# Sequence determinants of a minibinder against a DUF3168 protein

The target was a DUF3168 domain-containing protein from Paracoccaceae.

Target sequence: MTPSGIQNAIGQHLLAAFPRIVWPNRTTPLPARPYLVMQNAARSDTDRALAGGKGYSEGRQIVVVVADLNAFATSADDLAATIRARFPRALRLGRLTIVRSQVLPGYTTDTDYRVPVSIDWIAV

Starting binder sequence: HPHHFDPKLLNRAISLLKKAFNKAGEPELFEKLEAMTARANKAGDAEYVFATLDAMTEHLEMDAGDIISKKEFAEINRALDPLEAILDQ

The predicted pose of the binder on its target:
């Protein structure tokens, strides 16, 4: 699967749970908080294809919940838990299989509170 | 806390998938995935082991569904069930 194919598969599945998603490197106005940010995925391709043999890919997609600084942290954490729950182990999204998903520790920026969700995947 | 699957359970699933991948004409792809599965199990990453086995099964369903019989898929899934049950505890 291509990098854009991975992001699209995860993003389309995520849209069923929450509508306000921002893609990286976009210049569109930010939606109202809370919103989700799709970070650029880390990817590893395993291919012994000096002779062009088939391989597989594995990687991590990060989805960040972005919430108001003044919002209760529990509401942002609850949204992150909802997002994680959409990606259970062994969920099949076409050729993509979810390995695990985890809510990571939240953190504050100058402007917002953020809670990352890690989604580990394999594509054969 | 790392978890390792019982070799008897893991090897049953691996043997069935190896046979199916050979039948599908993809022994090299199986070898790559088996090597990754072995590394993940050695590292105690049982979730990654199971997800890889499930991804191998999905690959066969999508690309070799006309080659691998329904009985063979049923046997593979029966071998995966106890592994999944361990993770769901």
């Amino acid at each position: 699967m291509t990098p854009s194919g991975i992001q699209n598969a995860i993003g389309q599945h995520l849209l069923a749970a929450f509508p306000r998603i921002v893609w990286p490197n976009r210049t569109t106005p930010l939606p109202a908080r809370p919103y989700l940010v799709m970070q650029n995925a880390a990817r590893s391709d395993t291919d012994r294809a000096l002779a062009g043999g088939k391989g597989y890919s594995e990687g991590r997609q990060i989805v960040v919940v972005v919430a108001d600084l003044n919002a209760f942290a529990t509401s942002a954490d609850d949204l992150a838990a909802t997002i994680r729950a959409r990606f259970p182990r062994a969920l099949r999204l076409g050729r993509l299989t979810i390995v695990r998903s985890q809510v990571l520790p939240g953190y504050t920026t100058d402007t917002d509170y953020r809670v990352p969700v890690s989604i580990d995947w394999i594509a054969v | 806390h790392p978890h390792h699957f019982d070799p008897k359970l893991l090897n049953r699933a691996i043997s069935l998938l190896k046979k199916a991948f050979n039948k599908a004409g993809e022994p090299e792809l199986f070898e790559k995935l088996e090597a990754m599965t072995a590394r993940a199990n050695k590292a105690g990453d049982a979730e990654y082991v199971f997800a890889t086995l499930d991804a191998m099964t999905e690959h066969l369903e999508m690309d070799a569904g006309d080659i691998i019989s329904k009985k063979e898929f049923a046997e593979i899934n029966r071998a995966l069930d106890p592994l999944e049950a361990i993770l769901d505890q």

All structures and effects on binding were predicted computationally rather than measured.

## 1. K32R+E47T

The K32R+E47T candidate was predicted to bind worse than the starting design, which served as the parent sequence until a candidate improved on it. In binder helix 2, Arg32 preserved lysine's hydrogen bond to the backbone of target Lys54 and its contact with Tyr56. In helix 3, Thr47 touched target Arg89 and Val99 but lacked glutamate's salt bridges to Arg89 and Arg100. The lost charge seemed the likelier cause, although neither mutation was tested alone.

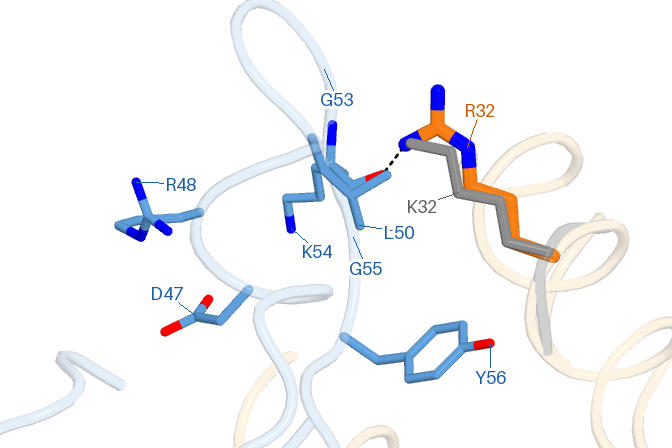
K32R near target Lys54 and Tyr56, with the old side chain in gray, the new in orange and target residues in blue. Only one of the repeated predictions is pictured each time, with dashes for its possible hydrogen bonds; only those that persist from model to model count as bonds in the text.

## 2. D45E

D45E was expected to reduce affinity sharply. Asp45, in the binder loop before helix 3, had formed a salt bridge with target Arg100, whereas glutamate found no lasting partner. Binder Lys32 also lost its hydrogen bond to the target backbone. Since charge was conserved, side-chain length probably mattered.

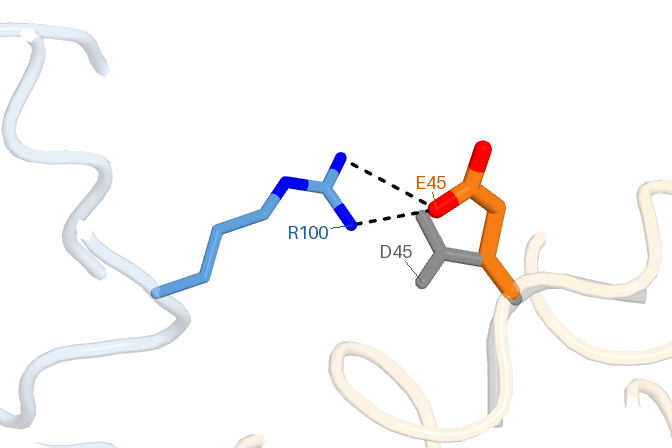
D45E beside target Arg100.

## 3. Y48A

The helix 3 mutation Y48A was predicted to be highly damaging. Tyrosine had hydrogen-bonded to target Glu58 and rested against Val99, while alanine only grazed Val99 and Arg100. The salt bridge from binder Glu47 to target Arg89 disappeared too. A methyl group was apparently too small to occupy this site, and it offered no hydrogen bond donor.

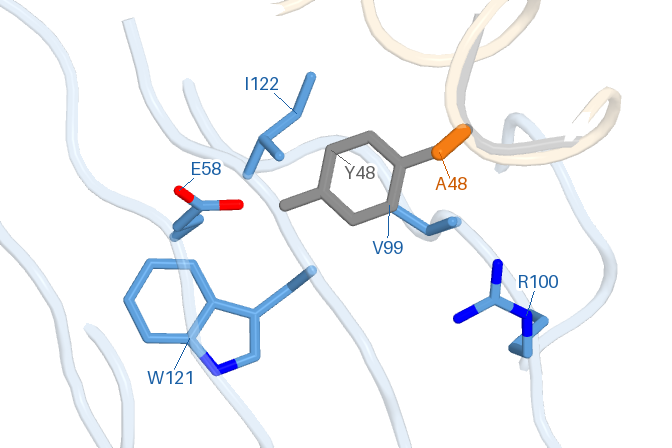
Y48A with target Glu58, Val99 and Arg100.

## 4. E26R

With E26R, the design was predicted to bind far worse. Glu26, in a binder loop, had been paired with target Lys54; arginine hardly reached that residue, and neighboring contacts from binder Leu29 and Lys32 were lost. Replacing an attractive charge with a repulsive one may have loosened this edge of the interface.

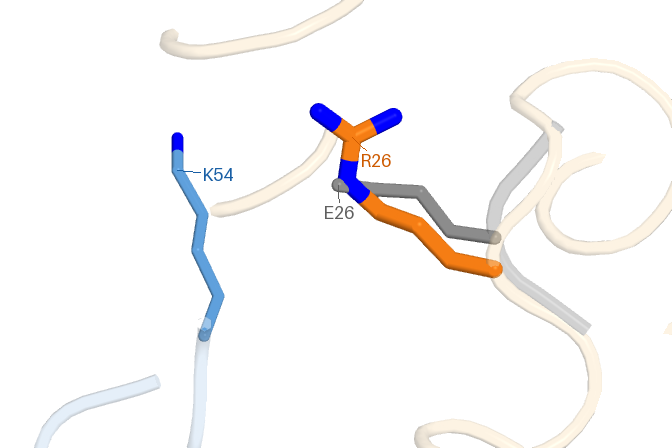
E26R beside target Lys54.

## 5. M36W+M62D

M36W+M62D was predicted to destabilize the complex severely. In helix 2, Trp36 retained methionine's contact with target Tyr56 and also reached Arg48 and Leu50, but binder Leu29 parted from target Lys54 and Gly55. In helix 3, Asp62 exchanged methionine's packing against target Arg95 for a salt bridge with Arg92. The new contacts evidently did not compensate, though the penalty could not be assigned to either mutation.

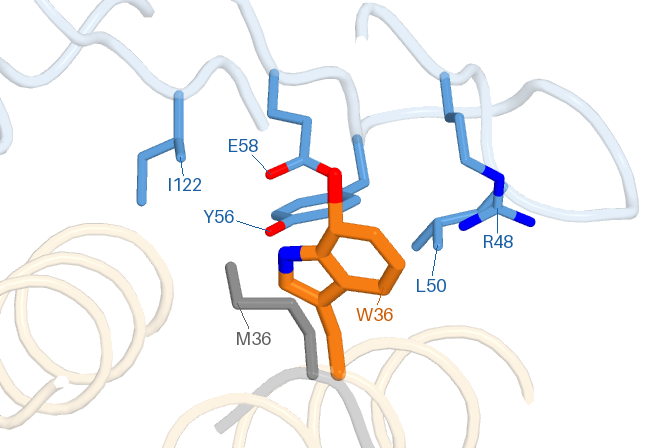
M36W among target Arg48, Leu50 and Tyr56.

## 6. E26I

E26I was predicted to be very harmful. Isoleucine could not reproduce the salt bridge to target Lys54, and the binder could no longer be placed reliably. Together with E26R, this suggested that the site needed a negative charge, since even a neutral replacement fared badly.

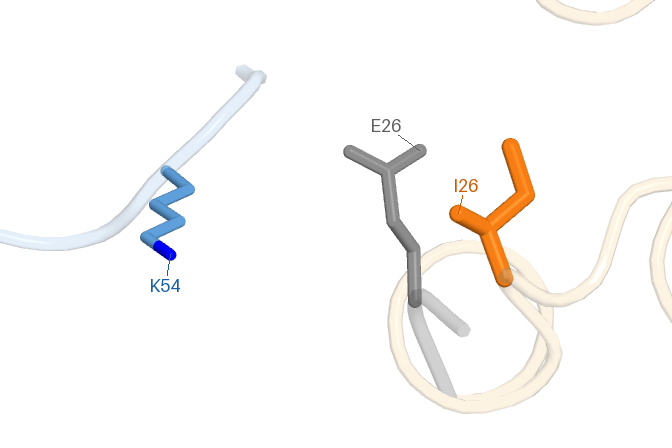
E26I near target Lys54.

## 7. E47L+A55G

The helix 3 pair E47L+A55G was expected to reduce affinity. Leu47 stayed against target Arg89 but gave up the salt bridges to it and Arg100. Gly55, like alanine, only brushed target Thr97 and Val124. Elsewhere, binder Tyr48 gained a hydrogen bond to target Tyr56, while the polar contacts with target Lys54 were lost. The result was again consistent with a preference for an acid at binder position 47, although glycine could also have weakened the helix.

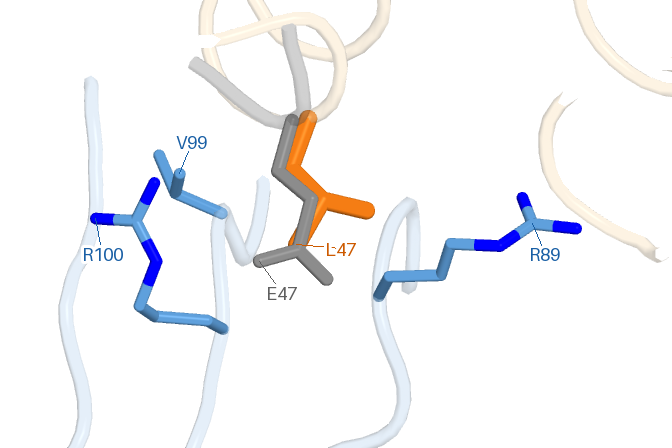
E47L with target Arg89, Val99 and Arg100.

## 8. A55E

A55E was predicted to bind much worse. Alanine had sat loosely beside target Thr97, Ile122 and Val124, and no dependable model of the complex emerged with glutamate. A longer, charged side chain was presumably difficult to bury against this largely nonpolar patch.

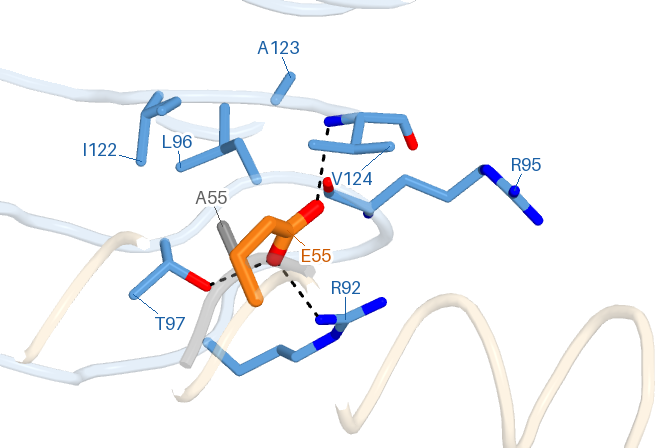
A55E near target Thr97, Ile122 and Val124.

## 9. M62L

M62L was predicted to be tolerated, without an advantage, and was not retained. Leucine lay against target Arg95 as methionine had, suggesting that either hydrophobic residue could cover the aliphatic part of that arginine.

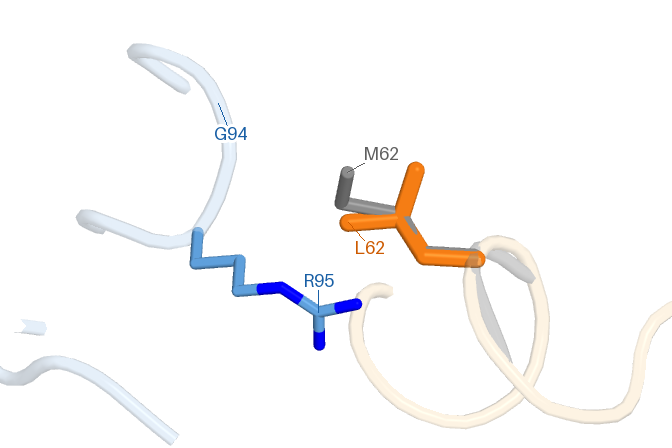
M62L beside target Gly94 and Arg95.

## 10. L33V+D45F

L33V+D45F was predicted to be severely damaging. In the parent sequence, Leu33 of helix 2 had contacted target Tyr56 and Val124, and Asp45 had paired with target Arg100. The candidate's binding mode was too uncertain to interpret, so shortening the leucine, removing the charge or both could have been responsible.

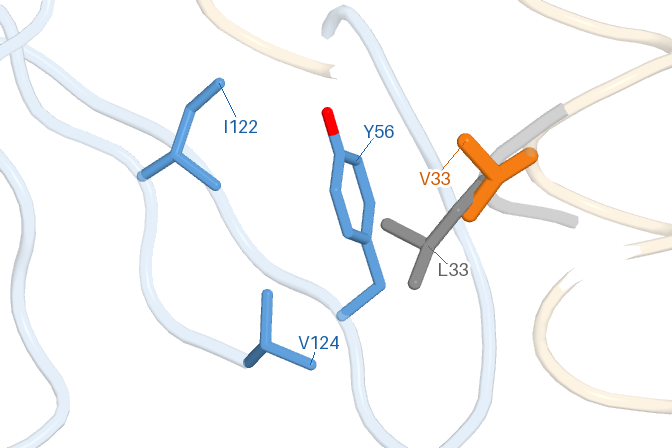
L33V with target Tyr56, Ile122 and Val124.

## 11. Y48R

Y48R was expected to enhance affinity, and this candidate became the parent sequence. Arginine maintained the packing against target Val99 and replaced tyrosine's hydrogen bond to target Glu58 with a salt bridge. That gain apparently outweighed the nearby positive charge of target Arg100. Read alongside Y48A, the result pointed to a need for a long side chain with a tip able to engage the target's carboxylate.

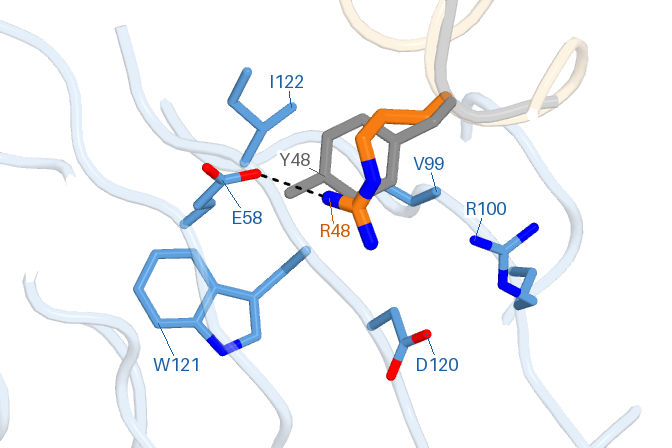
Y48R among target Glu58, Val99 and Arg100.

## 12. D45N+L87K

Added to the new parent sequence, D45N+L87K was predicted to destabilize the complex greatly, and no trustworthy bound arrangement was obtained. Asparagine removed the charge that had paired with target Arg100. In helix 4, lysine introduced a positive charge where leucine had leaned on target Arg89. Either change could plausibly have disfavored this basic surface.

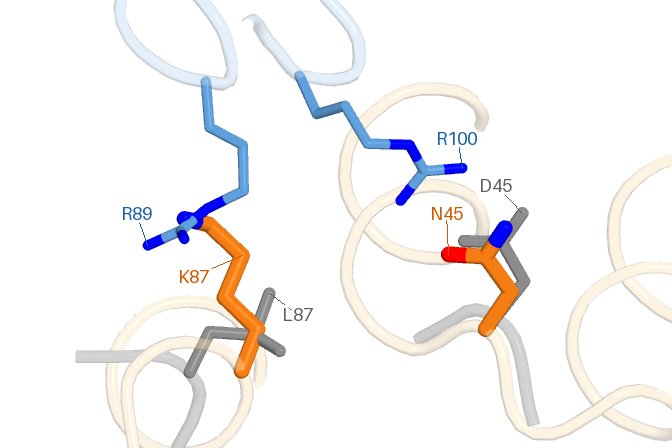
D45N+L87K superimposed on the parent's pose, with target Arg89 and Arg100.

## 13. F5L

F5L was predicted to be harmless but no better, leaving the parent sequence unchanged. Neither side chain, in the binder's N-terminal loop, made a persistent target contact. A contact gained between binder Met36 and target Ile122 brought no evident benefit.

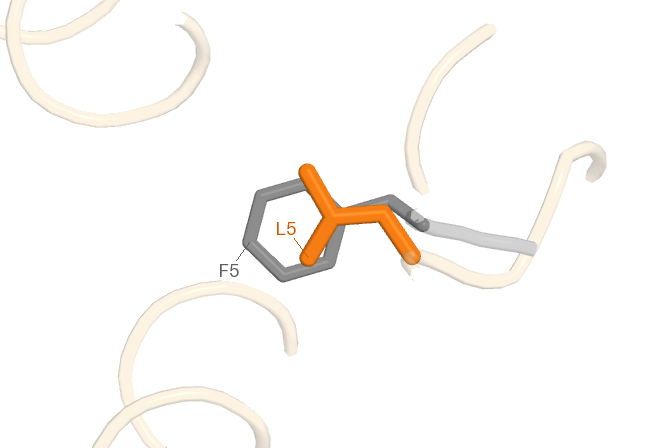
F5L, with no target residue close enough to be drawn.

## 14. D54V+E58G

The helix 3 mutations D54V+E58G were predicted to be advantageous, and both were carried forward with Y48R. Binder Asp54 and Glu58 had each formed a salt bridge with target Arg92. Val54 instead nestled against target Ala90, Arg92 and Thr97, while Gly58 made only glancing contact with Arg92. Among other adjustments, binder Arg39 gained a hydrogen bond to target Tyr56. Nonpolar packing may have been worth more than the lost bridges, particularly as binder Glu61 still paired with Arg92, but the two mutations were never separated.

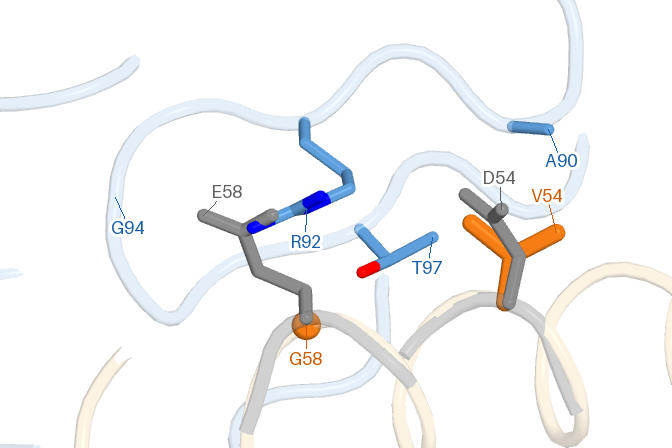
D54V+E58G with target Ala90, Arg92 and Thr97.

## 15. E61D

E61D, in helix 3, was expected to leave affinity about the same and was not adopted. Aspartate preserved glutamate's salt bridge to target Arg92, so this pairing appeared less sensitive to length than that of binder Asp45.

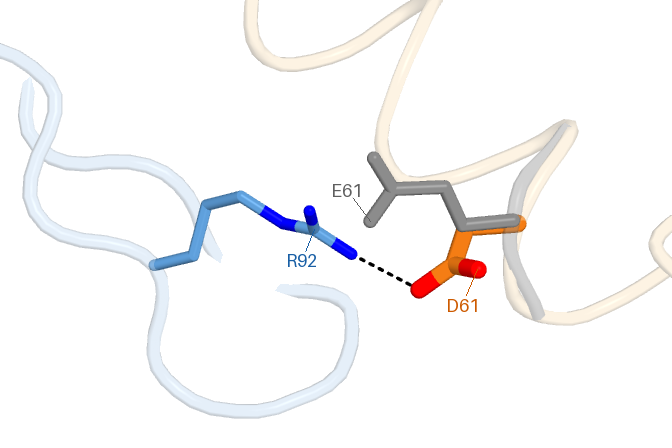
E61D beside target Arg92.

## 16. T52V

The T52V candidate was predicted to bind about as well as the parent sequence, which was retained. In helix 3, valine settled against target Ile122, which threonine had scarcely touched. The closer hydrophobic contact was seemingly too minor to matter.

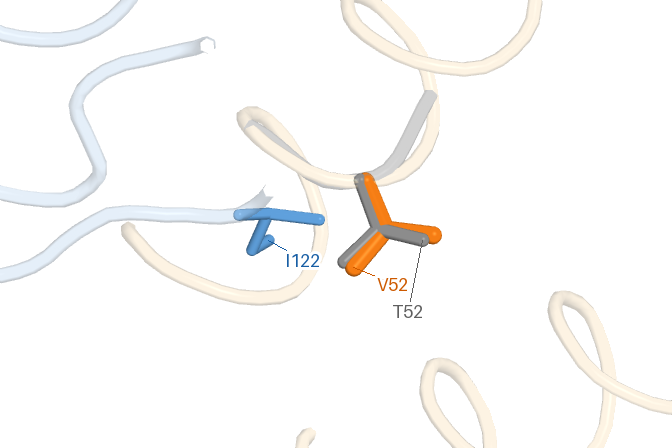
T52V beside target Ile122.

## 17. D63N

D63N was predicted to be tolerated, with no gain, and was set aside. Asp63 in helix 3 had formed a salt bridge with target Arg95, whereas asparagine made no sustained contact. This bridge therefore appeared dispensable, although the contacts did not reveal why.

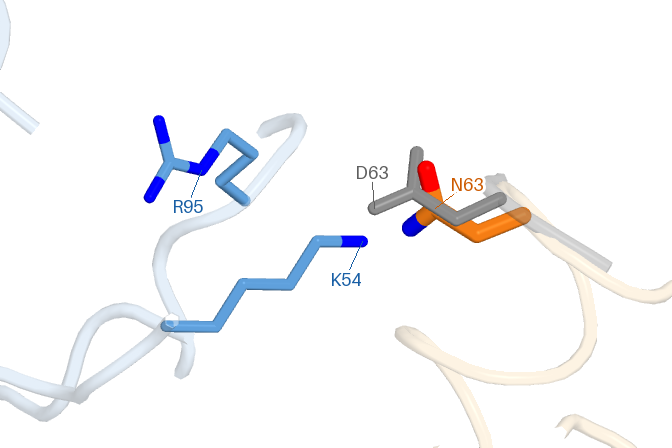
D63N with target Lys54 and Arg95.

## 18. E61Q

E61Q was predicted to be neither helpful nor harmful and was not kept. The salt bridge to target Arg92 became a hydrogen bond. Together with E61D, this implied that a polar partner sufficed here, whether charged or not.

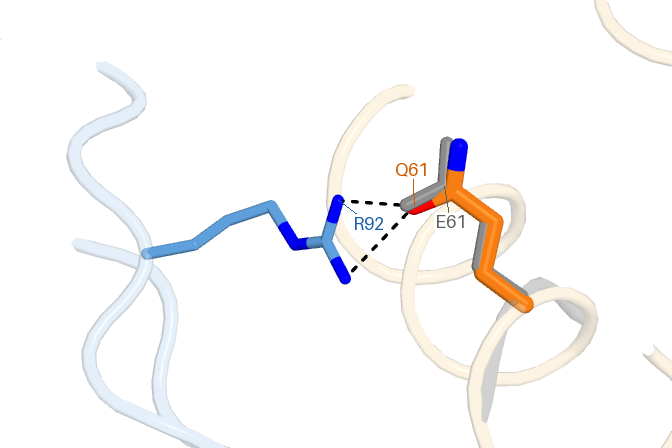
E61Q beside target Arg92.

## 19. A55L

A55L was predicted to bind worse and was discarded. Alanine had rested on target Thr97 in the parent sequence; leucine instead met target Ile122 and Val124, and the binder adopted a different pose. As with A55E, the site seemed to have little room for a larger side chain.

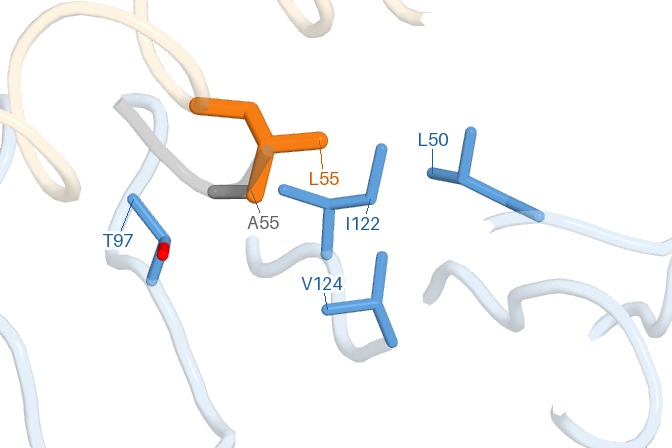
A55L among target Thr97, Ile122 and Val124.

## The resulting design and the target's preferences

The best design overall was candidate 14, which carried Y48R+D54V+E58G. It was predicted to bind far better than the starting design, and its interface was modelled with confidence.

Final binder sequence: HPHHFDPKLLNRAISLLKKAFNKAGEPELFEKLEAMTARANKAGDAERVFATLVAMTGHLEMDAGDIISKKEFAEINRALDPLEAILDQ

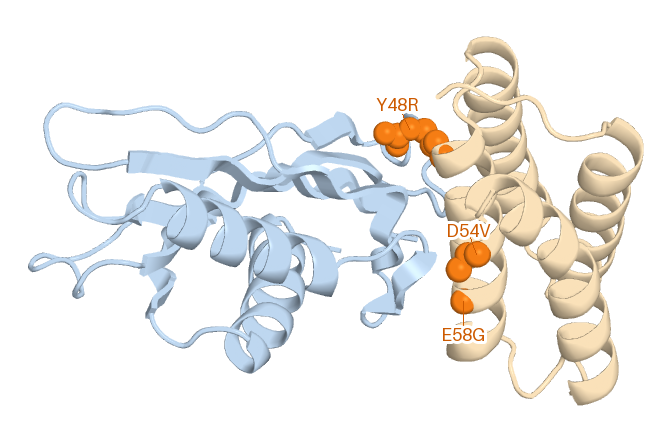
The final complex, with the target in pale blue, the binder in pale orange and the side chains changed by Y48R+D54V+E58G as orange spheres.

The predictions favored a binder that met the target's basic residues with well-placed acids: Glu26 for target Lys54, Asp45 for target Arg100 and, on evidence from paired mutations only, Glu47 for target Arg89 and Arg100. Binder position 48 needed to reach target Glu58 while covering Val99, and arginine served best among the residues tried. Alanine was preferred at binder position 55, and Val54 with Gly58 was favored as a pair. Binder Leu33, Met36 and Leu87 supplied nonpolar contacts, though their individual importance was unresolved.

Binder positions 52, 61, 62 and 63 accepted conservative changes. The predictions argued against removing the charge at position 26, lengthening Asp45, truncating position 48, or placing bulk or a negative charge at position 55.